# Fitting a helical minibinder to an Arachis B3 domain

The target was a TF-B3 domain-containing protein from Arachis, of which this sequence may be just one domain. Its site posed a mixed chemical problem: aromatic and aliphatic side chains lay beside lysine, arginines and exposed backbone. A binder had to cover the greasy patches without stranding the polar groups among them.

Target sequence: MPSLANFRFFKFIIPNMDNQIRMPTALSNLVRETMSNPIEISTTNGQSWSISWGVEEEHPHRIVFTGGWRDFCKHYHLRISSMLLLSYHQPKFFYVAIHGTSFCEINYGR

Starting design, a 79-residue minibinder: DELDEAEDELNAARAAGDPGNEPVILRLVKRVLRMAIRLFTRVIREYERRGSPEDKAEIKVLRNFIRFLRRLLREYEAQ

The predicted pose of the binder on its target:
Amino acid sequence: MPSLANFRFFKFIIPNMDNQIRMPTALSNLVRETMSNPIEISTTNGQSWSISWGVEEEHPHRIVFTGGWRDFCKHYHLRISSMLLLSYHQPKFFYVAIHGTSFCEINYGR
Amino acid sequence: DELDEAEDELNAARAAGDPGNEPVILRLVKRVLRMAIRLFTRVIREYERRGSPEDKAEIKVLRNFIRFLRRLLREYEAQ
């Protein structure tokens, strides 16, 4: 059985991503049957967010974060060209690191 | 869109973990950078077409970011 303890990836923030964000196909294939809904997302400074998700009906059936995602984006003032570094930690949460255009991790404000 | 698909392909190649996959990974990183440059250039042109004064600062940020992405892409292409 493949290990998911450190499935890590990045995403650029693009227009309209504040409504939803699609997870990689590779991650979706491994966890869409078992991942908690809602899922916990923790920033690297320990702040936690509860994000609901769904699975796209069309192949390849990617997981899409939806409810709560906009509030996450607004709280951290994500802008086009911000980058997210995401790490899925089996069995049930993500760590997320947010990097600005300087490639430095942002100040999370506590 | 094309950037998301490129990112997804890169992530799939990394997840496979095959030995000797490094040349494929490098090609996919370059494709992600090219798609990102293309997408952000289109965003700038859309903001310029709108003509809104509040977009001015965002255009400047995006131009600087595109310059950075182009420099990074040149480094990968020189390898």

The binder's helix 1 ran past the target's Phe7, Phe10, Lys11, Phe12 and Thr25. Helix 2 reached Phe12, Ile14, Pro15 and Ile80, and helix 3 lay against Arg79, Ser81, Thr101 and Phe103. Every structure and outcome here came from computation, not from measurement. Each trial altered the current lead, initially the starting design, and was compared with it.

Trial 1. E7Q, in helix 1, was predicted to bind more weakly. The binder's Glu7 had formed a salt bridge with the target's Lys11 and a hydrogen bond to the backbone of Phe12. Glutamine has nearly the same shape but no charge, and the variant could not be placed reliably, which suggested that the charge mattered.

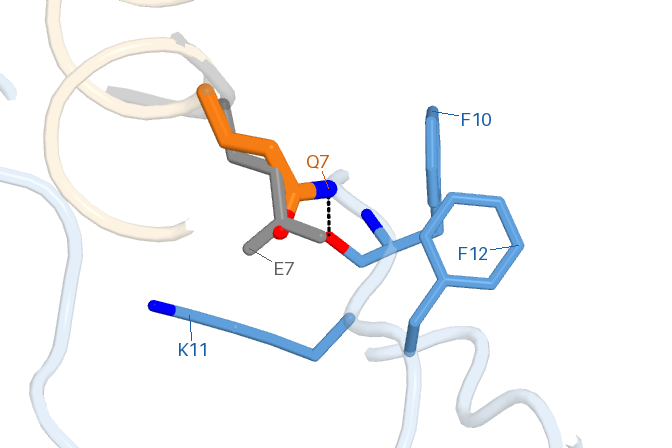
E7Q beside the target's Phe10, Lys11 and Phe12, with the old side chain gray, the new one orange and target residues blue. These views use one predicted model apiece and draw its polar contacts as dashes; the description keeps to bonds found in a majority of the models.

Trial 2. With E58F, in helix 3, predicted binding became far weaker. The binder's Glu58 had paired with the target's Arg79, whereas the phenylalanine variant had no dependable binding geometry. This left open whether the harm lay in losing the acid or in adding a bulky ring.

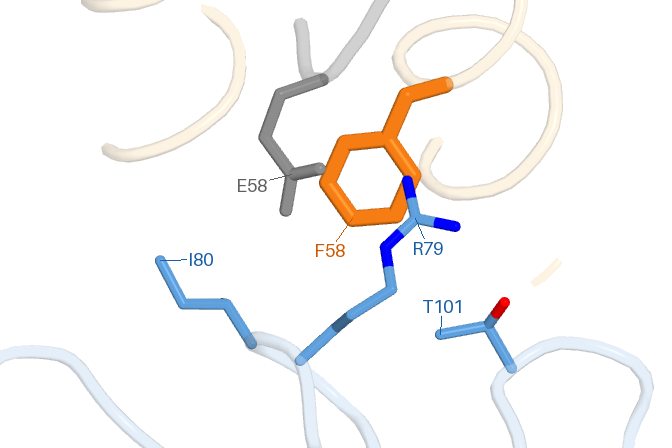
E58F with the target's Arg79, Ile80 and Thr101.

Trial 3. E7H was predicted to bind much more weakly, and its position on the target was uncertain. Histidine is shorter and stiffer than glutamate and mostly neutral, so it probably could not reproduce the link to the target's Lys11 and Phe12 backbone.

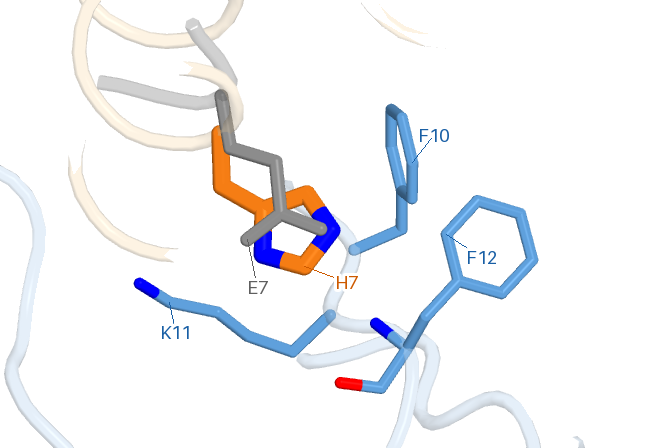
E7H with the target's Phe10, Lys11 and Phe12.

Trial 4. V61L, in helix 3, left predicted binding about the same. Valine had rested against the target's Arg79 and Thr101, while leucine only grazed Thr101. Elsewhere, the binder's Val43 picked up the target's Ile80. The shifts may have balanced, and the current lead kept valine.

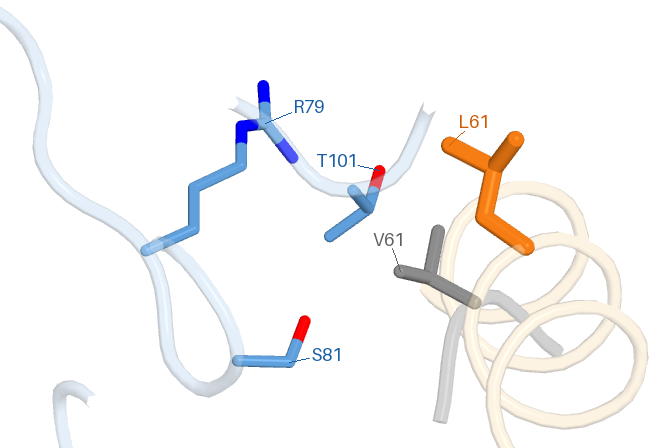
V61L near the target's Arg79, Ser81 and Thr101.

Trial 5. E7K gave a large drop in predicted binding, with no trustworthy arrangement of the complex. It put a positive charge where glutamate had paired with the target's Lys11, plausibly turning attraction into repulsion.

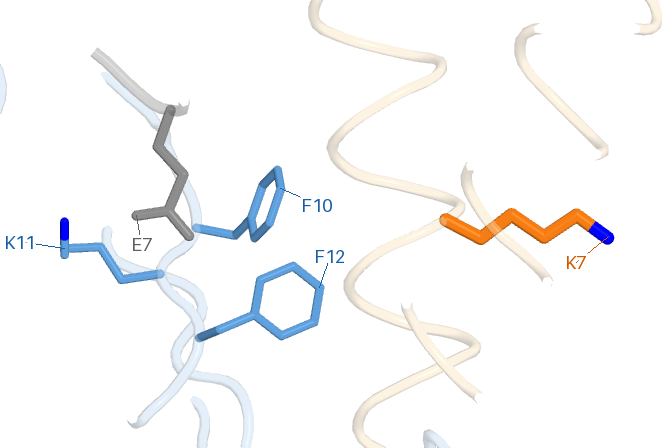
E7K laid onto the earlier design's pose, with the target's Phe10, Lys11 and Phe12.

Trial 6. D8W and N11F, together in helix 1, were predicted to bind far more weakly. The binder's Asp8 had hydrogen-bonded to the side chain and backbone of the target's Thr25 and formed a salt bridge with Arg62, while Asn11 had lain against the target's Pro24. Large rings could have disrupted that polar network or crowded the helix, but the variant's placement was unreliable and neither change could be blamed alone.

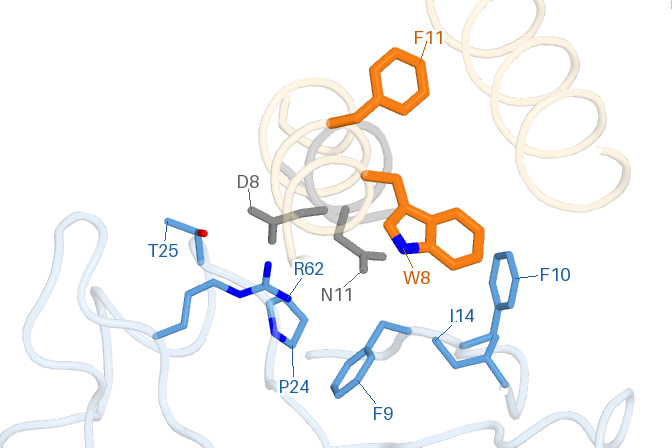
D8W and N11F laid onto the earlier design's pose, with the target's Phe9, Phe10, Ile14, Pro24, Thr25 and Arg62.

Trial 7. Combining L3M in helix 1 with V43L in helix 2 weakened predicted binding greatly. The binder's Leu3 had touched the target's Phe12, and Val43 its Pro15. Both replacements were hydrophobic but longer, so shape may have been the problem, although no convincing complex emerged to show where.

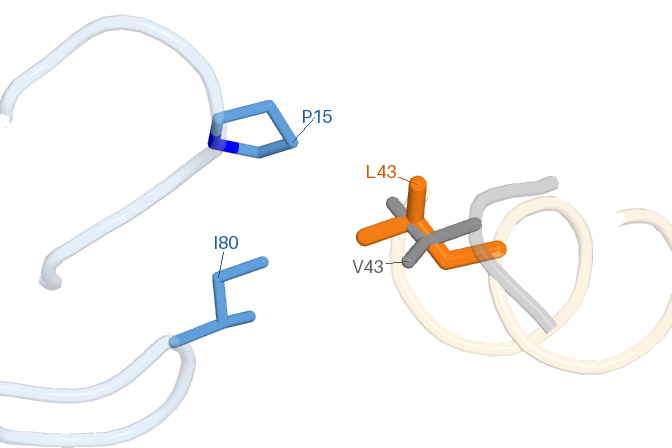
V43L beside the target's Pro15 and Ile80.

Trial 8. The A15V variant, altered in helix 1, was predicted to bind more weakly. Alanine had contacted the target's Phe7; valine kept that contact and added Ala26. The contacts therefore did not explain the loss, though valine's branched side chain is less suited to a helix than alanine's methyl group.

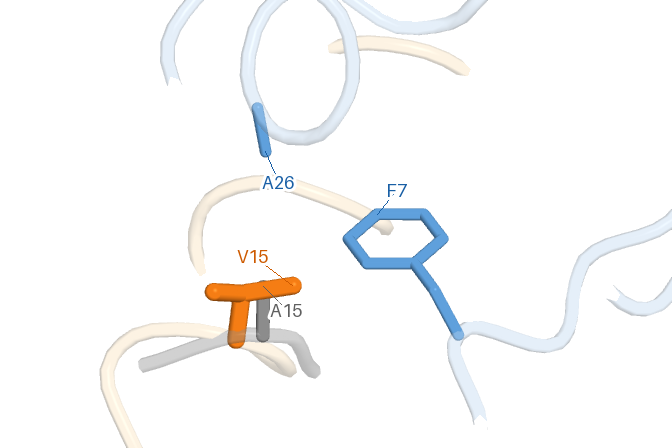
A15V with the target's Phe7 and Ala26.

Trial 9. For E7R, predicted binding was again far weaker and the docking uncertain. Arginine, like lysine, brought a positive charge toward the target's Lys11. Neutral and basic replacements had now all fallen short of glutamate, pointing to a need for negative charge here.

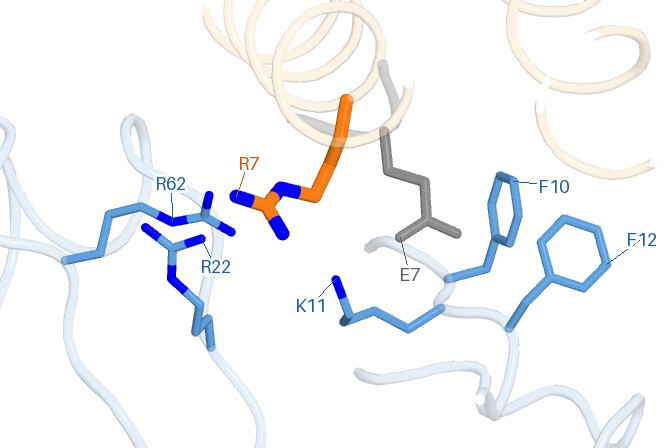
E7R laid onto the earlier design's pose, with the target's Phe10, Lys11, Phe12, Arg22 and Arg62.

Trial 10. L3I was predicted to bind much more weakly. Leucine had sat against the target's Phe12, and its isomer yielded no reliable complex. Isoleucine branches closer to the backbone, so this contact may have depended on leucine's particular shape as well as its hydrophobicity.

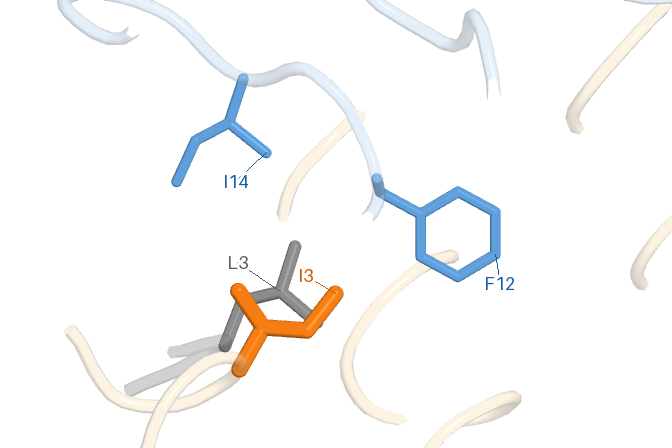
L3I beside the target's Phe12 and Ile14.

Trial 11. D8N made little difference to predicted binding. Asparagine kept the hydrogen bonds to the side chain and backbone of the target's Thr25, but lost the salt bridge to Arg62 and the packing against both residues. The charge thus seemed dispensable when the hydrogen bonds survived. Asp8 stayed in the current lead.

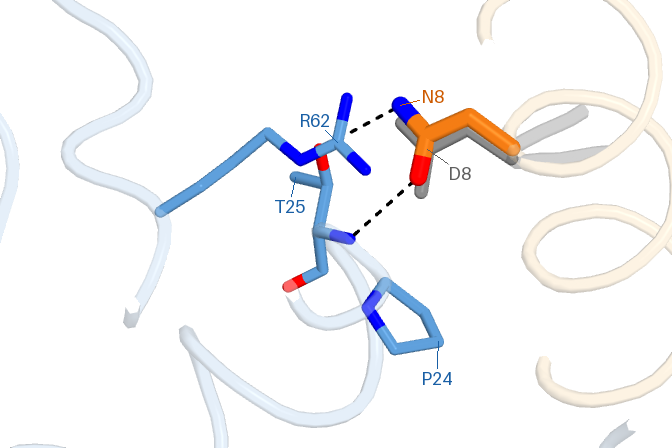
D8N with the target's Pro24, Thr25 and Arg62.

Trial 12. N11T was predicted to bind more tightly. Asparagine had contacted the target's Pro24; threonine touched both Pro24 and Phe7, and the binder's Glu7 now also lay against the target's Phe10. A compact side chain with a methyl group probably suited these nonpolar neighbors better than an amide. This variant became the current lead.

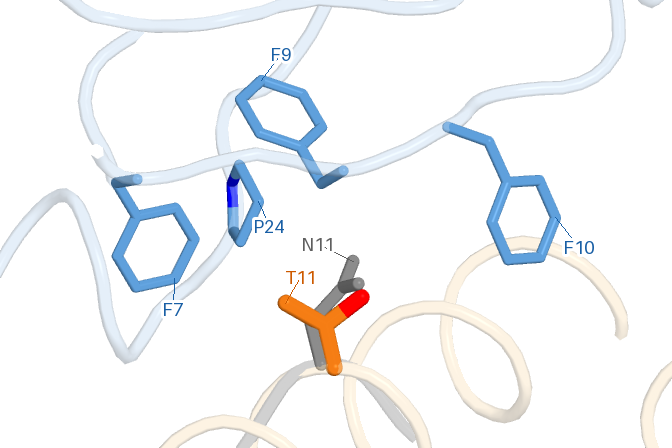
N11T among the target's Phe7, Phe9, Phe10 and Pro24.

Trial 13. D4T in helix 1, paired with L62E in helix 3, lowered predicted binding. The binder's Asp4 had formed salt bridges with the target's Lys11, Arg22 and Arg62, whereas threonine only brushed Lys11, Ile14 and Arg62. Glu62 kept leucine's contact with the target's Ile80 and added a hydrogen bond to Ser81, and the binder's Val43 also reached Ile80. Losing the salt bridges was a plausible cause, but so was placing an acid beside a greasy residue.

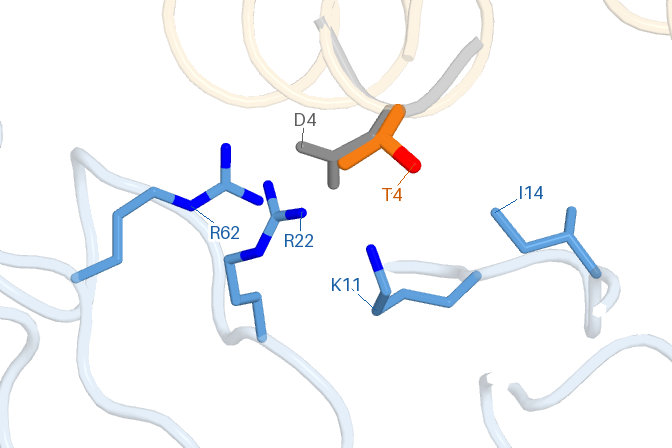
D4T with the target's Lys11, Ile14, Arg22 and Arg62.

Trial 14. D4E together with E58K was predicted to bind more tightly. The longer Glu4 kept the salt bridges to the target's Lys11 and Arg22, gave up Arg62, and packed against Ile14 and Met17. The binder's Glu58 had by now only skimmed the target's Arg79 and Ile80, and Lys58 made no persistent contact, so an acid there was evidently not essential in this design. The contacts pointed toward Glu4, but the changes were not tested separately. Both entered the current lead.

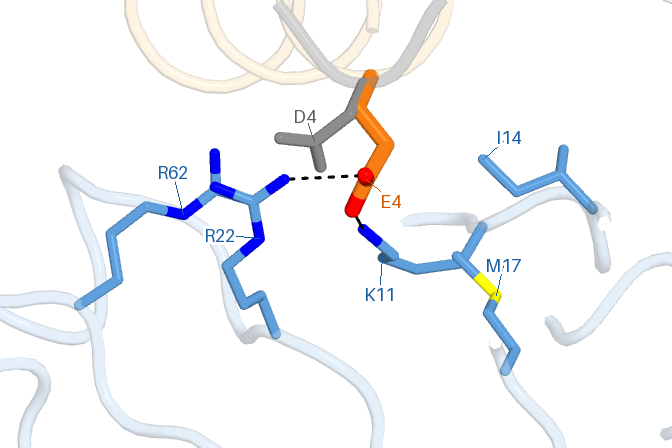
D4E with the target's Lys11, Ile14, Met17, Arg22 and Arg62.

Trial 15. With T11F, the binder was predicted to bind more weakly. Phenylalanine still touched the target's Pro24 but exchanged threonine's Phe7 contact for Phe9. More hydrophobic bulk did not help, suggesting that threonine's advantage lay in a compact fit.

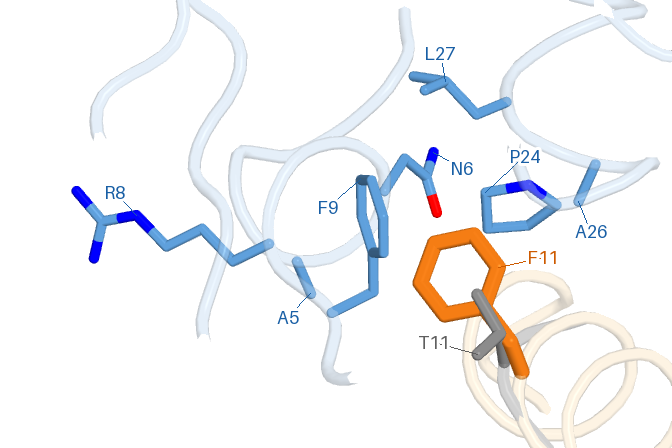
T11F with the target's Ala5, Asn6, Arg8, Phe9, Pro24, Ala26 and Leu27.

Trial 16. Y47L, in helix 2, also weakened predicted binding. Tyrosine had made only glancing contact with the target's Ile80, and leucine made none that lasted. So small a difference hardly explained the result; the ring may have helped support the binder's own fold.

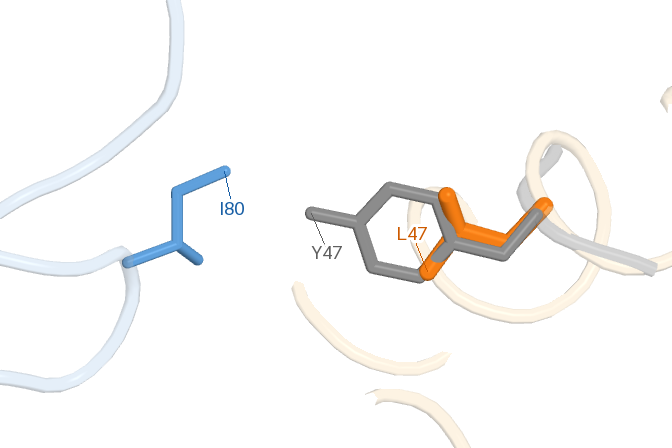
Y47L near the target's Ile14-distal residue Ile80.

Trial 17. D1R, at the binder's amino terminus, was predicted to bind far more weakly. Aspartate had lain against the target's Ile14, while arginine found no stable partner. That contact seemed too modest to explain the drop. A positive charge may have been unwelcome near the target's basic patch, or at the start of a helix, where acids are generally stabilizing.

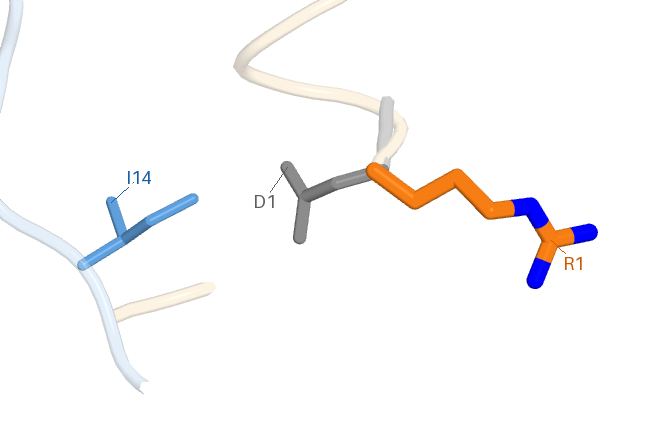
D1R beside the target's Ile14.

Trial 18. F65Q, in helix 3, was predicted to bind more tightly. Phenylalanine had packed against the target's Phe12, Ser81 and Phe103. Glutamine kept only Ser81 of these, but hydrogen-bonded to the backbone of Gly100 and Ser102, probably satisfying polar groups that a ring could not. Other contacts shifted too: the binder's Thr11, Ala36 and Leu62 gained packing against the target's Phe9, Phe12 and Ile80, respectively, while Glu7, Asp8 and Val61 lost theirs against Phe10, Arg62 and Thr101. The change was carried into the current lead.

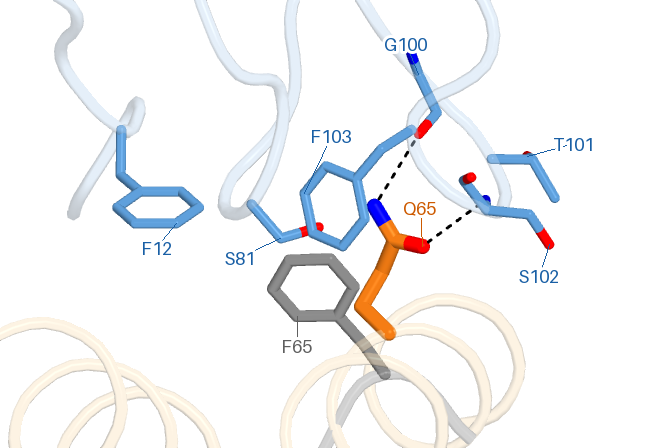
F65Q with the target's Phe12, Ser81, Gly100, Thr101, Ser102 and Phe103.

Trial 19. F40M in helix 2 and F68L in helix 3 together made predicted binding much weaker. The binder's Phe40 had spanned the target's Phe12, Ile80 and Ser81, but methionine retained only Ser81. Leu68 kept the contact with the target's Phe103 and added Ser102. The binder's Gln65 lost its hydrogen bond to Gly100, and smaller packing contacts came and went elsewhere. Reduced coverage at position 40 looked a likely cause, though this trial could not isolate it.

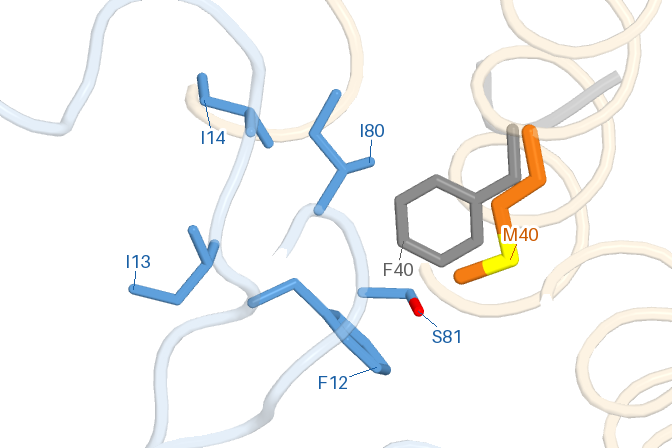
F40M with the target's Phe12, Ile13, Ile14, Ile80 and Ser81.

The best design came from trial 18 and carried D4E, N11T, E58K and F65Q. It was predicted to bind far more tightly than the starting design, with a confidently modelled interface.

Final sequence: DELEEAEDELTAARAAGDPGNEPVILRLVKRVLRMAIRLFTRVIREYERRGSPEDKAKIKVLRNQIRFLRRLLREYEAQ

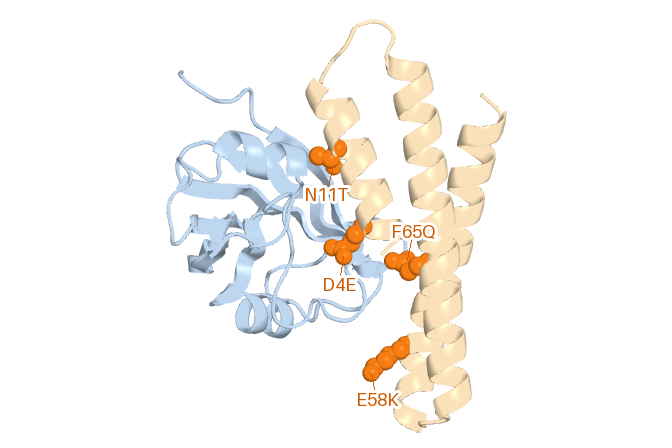
The final complex, with the target pale blue, the binder pale orange and side chains that differ from the start as orange spheres.

The predictions favored an acidic face on helix 1, with Glu7 meeting the target's Lys11 and Phe12 backbone, and Glu4 meeting Lys11 and Arg22. Binder position 8 seemed to need a small hydrogen-bonding partner for the target's Thr25, charged or not. Near the target's Phe7 they favored compact residues, namely Thr11 and Ala15. The hydrophobic contacts to preserve were Leu3 on the target's Phe12, Phe40 across Phe12 and Ile80, and, less directly tested, Val43 on Pro15 and Phe68 on Phe103. At binder position 65, they preferred an amide able to reach the backbone of the target's Gly100 and Ser102 over a ring.

The predictions disfavored positive charge at binder positions 1 and 7, neutral replacements for Glu7, phenylalanine at 11 or 58, and even the modest swaps L3I, A15V and Y47L. Overall, they favored matching charge, shape and backbone hydrogen bonds over simply adding hydrophobic surface.